# Mutating a nanobody against a RelE/ParE family toxin

The target is a bacterial RelE/ParE family toxin from a type II toxin-antitoxin system: MNHHILFTPQALEDLAQLDTPVAKRIIEKIQWLAEHLDQIQPETLTGAFANLYKLRVGHWRILYTIDAAQSQLTIHVIAHRRNVYKT

The starting binder is a 118-residue nanobody: QVQLQESGGGLVQAGGSLRLSCAASAALSSLHYVGWYRQAPGKERAAAAAASPDFPLSAADSVKGRFTISRDNAKNTVYLQMNSLKPEDTAVYYCAALSLDPRRRAYWGQGTQVTVSS

Predicted structure:
Amino acid sequence: MNHHILFTPQALEDLAQLDTPVAKRIIEKIQWLAEHLDQIQPETLTGAFANLYKLRVGHWRILYTIDAAQSQLTIHVIAHRRNVYKT
Amino acid sequence: QVQLQESGGGLVQAGGSLRLSCAASAALSSLHYVGWYRQAPGKERAAAAAASPDFPLSAADSVKGRFTISRDNAKNTVYLQMNSLKPEDTAVYYCAALSLDPRRRAYWGQGTQVTVSS
Repeated sequence: MNHHILFTPQALEDLAQLDTPVAKRIIEKIQWLAEHLDQIQPETLTGAFANLYKLRVGHWRILYTIDAAQSQLTIHVIAHRRNVYKT
Repeated sequence: QVQLQESGGGLVQAGGSLRLSCAASAALSSLHYVGWYRQAPGKERAAAAAASPDFPLSAADSVKGRFTISRDNAKNTVYLQMNSLKPEDTAVYYCAALSLDPRRRAYWGQGTQVTVSS
């Protein structure tokens, strides 16, 4: 089952700041995630952010949540790996 | 530069419906993402629904929610159909678009007020 993909205002602006090839590759991986979510084991964050999942695309990390009742995937932040645990 | 203009807001009674429009000054096929957002009083702006040439809009299934997004490429317009409206849906509704070619830009409309009375 495909999940609907939503971007928070922050995630939309994060995408807008990336180089076009990087942003397109990240979008393609998010689409793949939405189509295959029931076939993978999402990687959770630890600590205070344990309800967030992480998708890795090269040096980039995509933080997201899943609403299974609405088949919804919400992208919250797209950041370089060196910045992920600083906010 | 892409201009986005929302319309179709207004006052409606709970249980009613509204259709919002977001007219774009560029072809929708040139945008990688178009989405609807809303900001209720005292709250942060949050995503309400989304459409994109690169995302499966046809997979948006209104059976899971009260809001359905659609588009008319000939009119460069994205719609938000809002059904079974509740007072908590009261907000300013914005459309936003992402273009990655030739420039990486996010564009935002000015917003349209939706007020749902009980």

The site runs from a toxin strand (H4 to F7) through a helix carrying P9, L12, L15 and A16, around the L18–D19 loop, and into a helix bearing T20, A23, K24, I27 and Q31. Numbering is sequential along each chain, with no antibody scheme applied.

Every structure and binding outcome here is a prediction, with no affinity measurement behind it. All mutations are in the nanobody, and each mutant is compared with the parent, the best design so far.

## A59S and R104D

In CDR2, A59 grazes toxin N2 and H4. In CDR3, R104 lies along toxin L18 to T20, hydrogen-bonding to the L18 backbone and forming a salt bridge with D19. What do serine and aspartate do here?

Prediction: The mutant binds worse and is dropped. Neither new residue keeps steady contact. Putting a negative charge near toxin D19 is a plausible cause, though A59S may contribute.

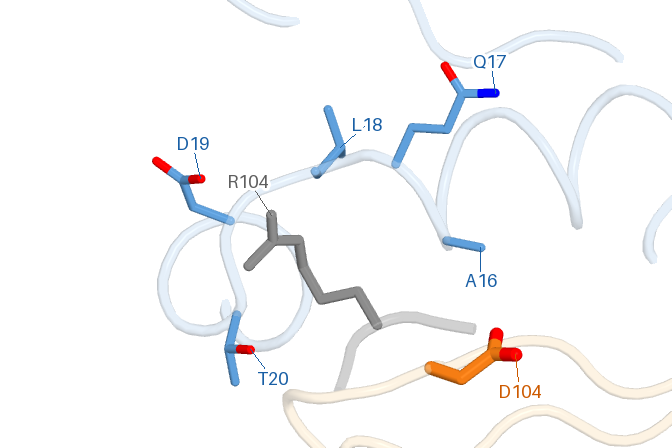
R104D beside toxin A16 to T20, with the old side chain gray, the new one orange and toxin residues blue. Here and below, any dashes link polar atoms that lie close in one sampled model; the text follows the consensus of the predictions, so the two can differ.

## Y33L and A96D

Y33 in CDR1 rests against toxin F7 and L12 and hydrogen-bonds to the F7 backbone. A96 in CDR3 just brushes toxin L12. How do leucine and aspartate compare?

Prediction: Binding is far worse, and no reliable complex emerges. Leucine lacks tyrosine's ring and hydroxyl, while aspartate brings charge to a greasy patch. Either could be responsible.

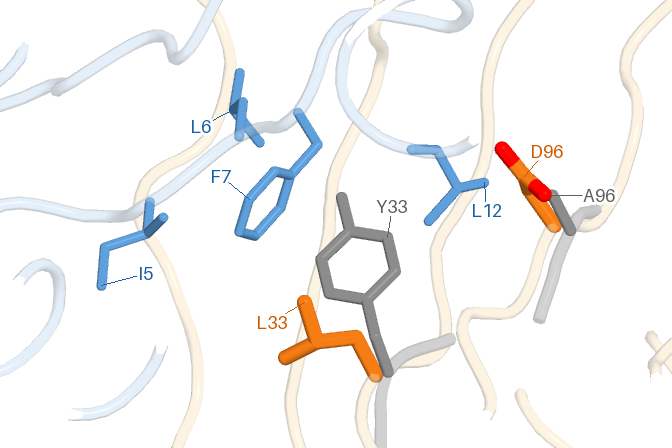
Y33L and A96D laid onto the parent's pose, with toxin I5, L6, F7 and L12.

## A96R and R104S

A96 sits at the edge of toxin L12, and R104 holds the loop around toxin D19. What if arginine appears at 96 and gives way to serine at 104?

Prediction: This pair binds far worse, with no dependable pose. Arginine may crowd the space near toxin L12, and serine is probably too short to replace the loop contacts.

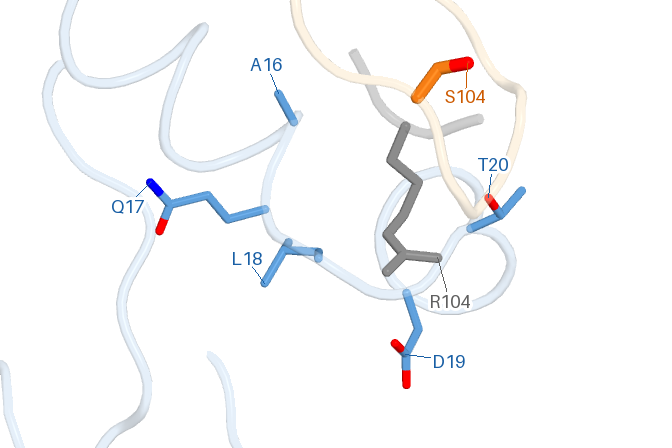
R104S laid onto the parent's pose, with toxin A16 to T20.

## A96G and L98R

While A96 only skims toxin L12, its CDR3 neighbor L98 nestles against toxin L12, L15 and A16. How do glycine and arginine fare?

Prediction: Far worse binding follows, and the model cannot place the nanobody confidently. A charged group probably suits this nonpolar helix face poorly, and glycine may also loosen the base of CDR3.

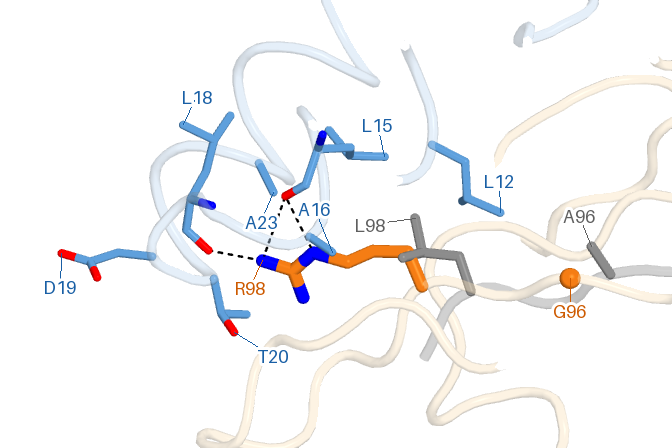
L98R and A96G, with toxin residues including L12, L15 and A16.

## D54S and L98K

D54 in CDR2 lightly touches toxin Q31, and L98 covers toxin L12, L15 and A16. What happens with serine and lysine?

Prediction: The mutant binds far worse and has no trustworthy pose. Lysine and arginine at 98 give the same result with different partners, which suggests that this position needs a nonpolar side chain.

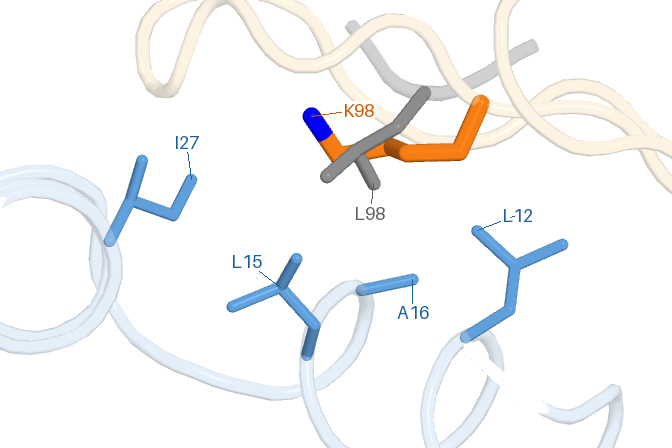
L98K, with toxin L12, L15, A16 and I27.

## A96D and A106V

Both CDR3 alanines meet toxin L12, A96 faintly and A106 more firmly. What is the effect of aspartate and valine?

Prediction: Binding is far worse, without a credible pose, so the starting design remains the parent. Aspartate, arginine and glycine at 96 have all accompanied large losses. Alanine may simply fit best, although it is never changed alone.

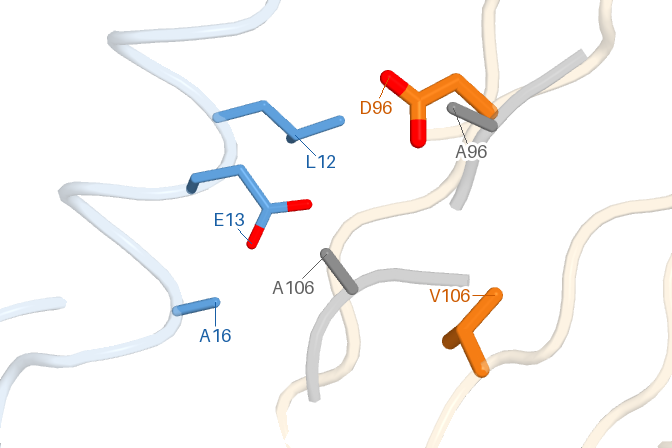
A96D and A106V laid onto the parent's pose, with toxin L12, E13 and A16.

## S99R and A106L

S99 in CDR3 has no lasting contact with the toxin, while A106 lies against toxin L12. What do two larger side chains do?

Prediction: This mutant binds better and becomes the parent. L106 stays on toxin L12, and R99 makes no steady contact. Nanobody Y37 gains toxin L12, and P53 gains toxin I5. Meanwhile Y33 loses its hydrogen bond, F55 leaves toxin Q31, and L98 leaves toxin L12. Leucine may cover the hydrophobic patch more fully than alanine, but R99 could share the credit.

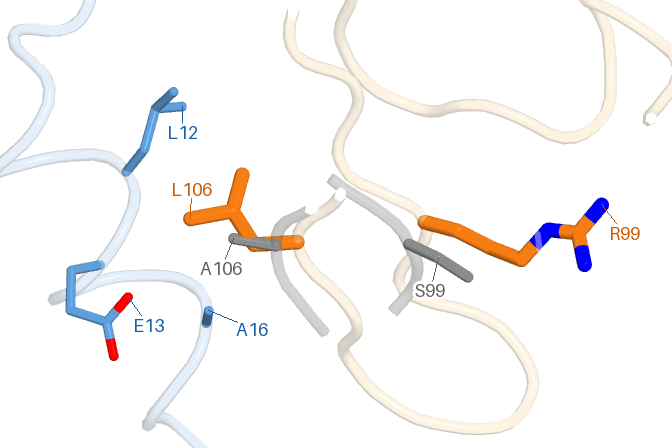
A106L and S99R, with toxin L12, E13 and A16.

## F55M and L100Y

In the new parent, F55 of CDR2 has no stable contact. L100 of CDR3 leans on toxin A23 and K24, and its backbone hydrogen-bonds to toxin T20. Do methionine and tyrosine suit these spots?

Prediction: The mutant binds worse and is set aside. M55 reaches toxin I27 and Q31, and Y100 touches toxin T20 and K24. However, the pose shifts, and the backbone bond at 100 disappears along with D101's salt bridge to toxin K24. The bulkier ring may displace CDR3.

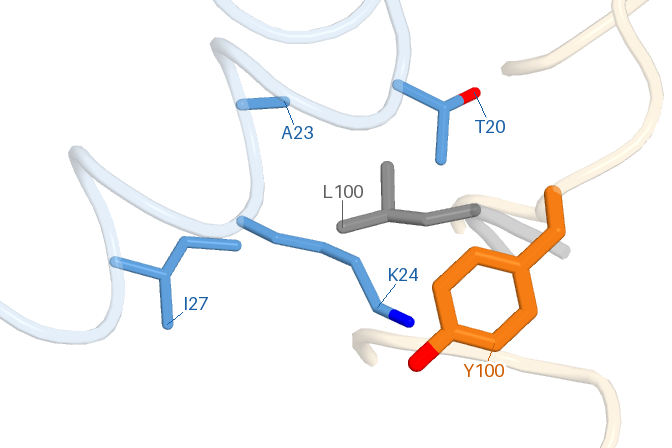
L100Y, with toxin T20, A23, K24 and I27.

## P53I and D101H

P53 in CDR2 contacts toxin I5, and D101 in CDR3 pairs its charge with toxin K24. How does the nanobody respond to isoleucine and histidine?

Prediction: It binds worse than the parent. Neither replacement holds on to the toxin. Losing proline's rigidity may reshape CDR2, and the missing salt bridge could add to the cost.

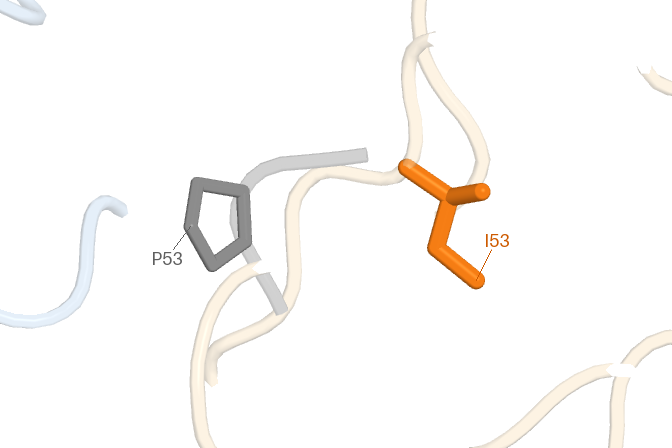
P53I, with the parent laid onto the mutant's pose and no toxin residue close enough to draw.

## L100G and D101W

L100 and D101 together engage toxin T20, A23 and K24. What if one shrinks to glycine and the other grows to tryptophan?

Prediction: The result is far worse binding. W101 lies against toxin K24 but cannot form a salt bridge, and G100 loses its hold. Leucine's packing and the backbone bond both vanish, which probably leaves CDR3 poorly anchored.

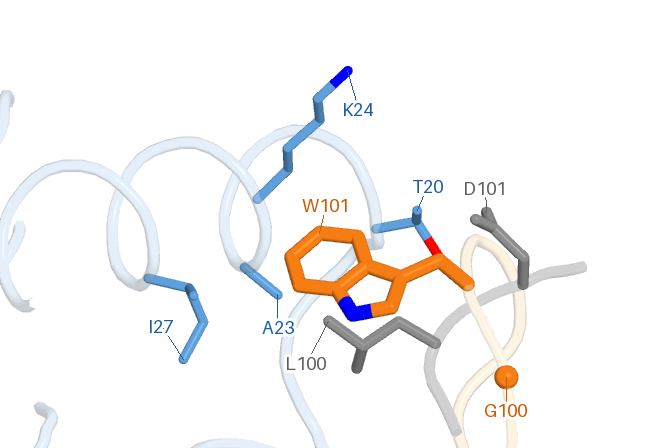
D101W and L100G, with toxin T20, A23, K24 and I27.

## D101T and R104H

D101 pairs with toxin K24. In this parent, R104 rests on toxin A16, Q17 and L18 and hydrogen-bonds to their backbone. Where do threonine and histidine lead?

Prediction: They lead to worse binding. H104 hydrogen-bonds to toxin T20 and the backbone of L15, A16 and L18. The backbone of T101 bonds to toxin T20, while L100 loses that bond and the salt bridge goes. New hydrogen bonds evidently do not guarantee a gain, and the contacts leave the cause unclear.

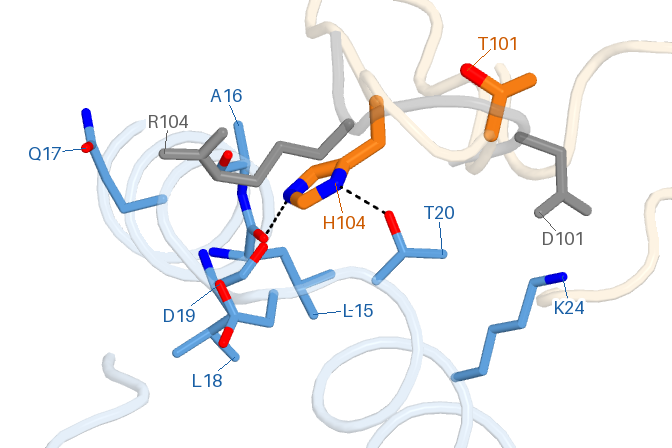
R104H and D101T, with toxin L15 to T20 and K24.

## P53T and S58A

P53 touches toxin I5, whereas S58, also in CDR2, has no persistent contact. What do threonine and alanine change?

Prediction: Binding is worse. Neither residue engages the toxin, and nanobody W108 slips off toxin L12. Both replacements for P53 lose toxin I5, hinting that proline positions this loop.

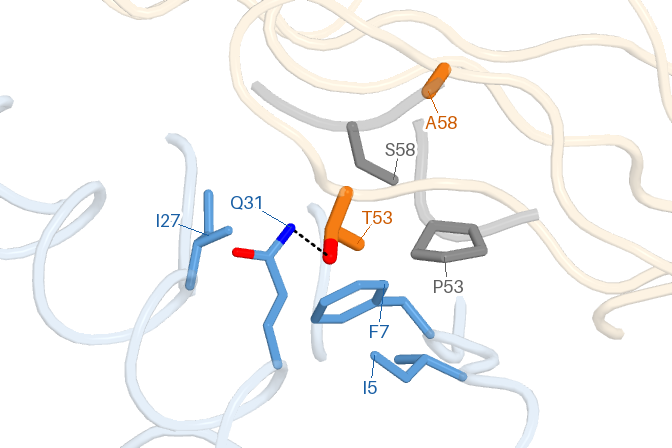
P53T and S58A, with the parent laid onto the mutant's pose and toxin I5, F7, I27 and Q31 drawn.

## L100H and R103N

L100 meets toxin T20, A23 and K24, while R103 in CDR3 only grazes toxin T20. How do histidine and asparagine perform?

Prediction: The mutant binds worse, so the parent stands. Neither new residue makes steady contact, and D101 trades its salt bridge for a touch on toxin T20. Tyrosine, glycine and histidine at 100 all lose the backbone bond, suggesting that leucine's shape helps seat the loop.

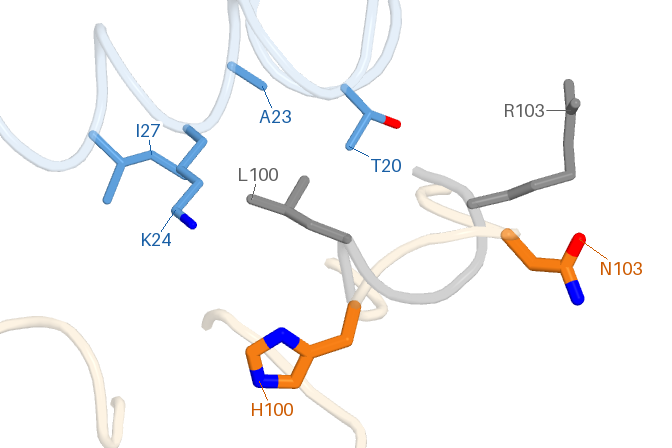
L100H and R103N, with toxin T20, A23, K24 and I27.

## H32D and P102G

H32 in CDR1 is just within reach of toxin K24, and P102 in CDR3 makes no regular contact. Do aspartate and glycine matter at such peripheral positions?

Prediction: The mutant binds better and takes over as parent. D32 still only brushes toxin K24, and G102 has no steady contact. Nanobody F55 regains toxin Q31, L98 exchanges toxin A16 for L12, and R105 picks up A16. K64 leaves toxin Q70, and R104 loses its bond to the toxin L18 backbone. Aspartate may attract the lysine from a distance, or glycine may let CDR3 relax, but the contacts do not settle it.

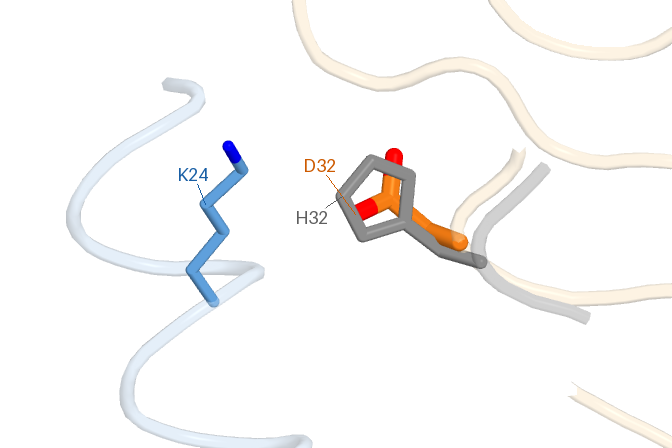
H32D, with toxin K24.

## D54G and D101N

In this parent, D54's backbone hydrogen-bonds to toxin Q31, and D101 retains its salt bridge to toxin K24. What does removing both charges do?

Prediction: Binding is about the same, and the parent is kept. Both contacts disappear, so neither looks essential here. The earlier losses with mutations at 101 may therefore reflect the partner mutations or side-chain shape, or D32 may now compensate for the charge.

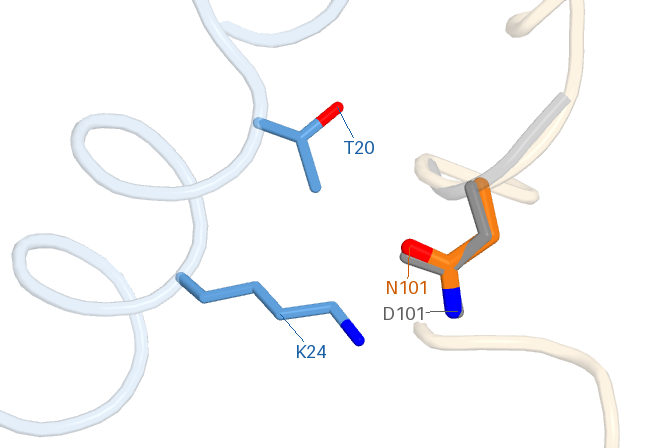
D101N, with toxin T20 and K24.

## S52G and S58T

In CDR2, S52 has no consistent contact, while S58 now rests on toxin H4. What difference do glycine and threonine make?

Prediction: Binding is essentially unchanged, and the parent stays. G52 remains out of contact, and T58 only skims toxin H4. This edge of the interface seems to tolerate small changes.

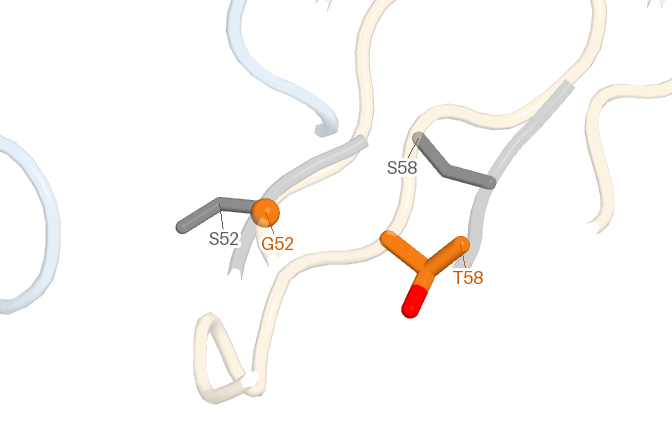
S58T and S52G, with the parent laid onto the mutant's pose and no toxin residue close enough to draw.

## What this toxin wants from a binder

The best design carries H32D, S99R, P102G and A106L: QVQLQESGGGLVQAGGSLRLSCAASAALSSLDYVGWYRQAPGKERAAAAAASPDFPLSAADSVKGRFTISRDNAKNTVYLQMNSLKPEDTAVYYCAALRLDGRRRLYWGQGTQVTVSS

It is predicted to bind far better than the starting nanobody, with moderate confidence in the modelled interface.

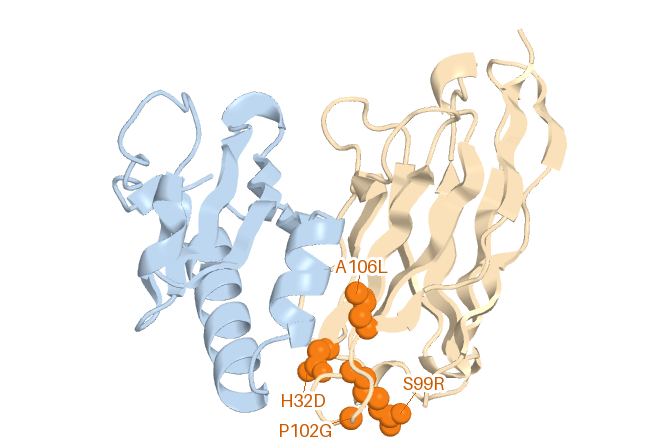
The final complex, with the toxin pale blue, the nanobody pale orange and the mutated side chains as orange spheres.

The predictions favor hydrophobic cover for toxin F7, P9, L12 and L15. The nanobody supplies it with aromatic Y33, Y37 and W108 and with leucines at 98 and 106, and Y37 also hydrogen-bonds to the toxin F7 backbone. Nearby, F55 spans toxin I5, F7, I27 and Q31. Framework R45 and A47 touch toxin P9 and L6, respectively.

At the other end, the models favor leucine at 100, set against toxin A23 and K24 with its backbone bonded to T20. The toxin loop around L18 seems to suit arginine, a role filled by R104 at the start and R105 in the final design. D101's salt bridge to toxin K24 is present but appears dispensable.

The predictions argue against charge at 96 or 98, an acid at 104, and replacing A96, P53 or L100. Because every mutant changes two positions, each of these preferences remains an inference.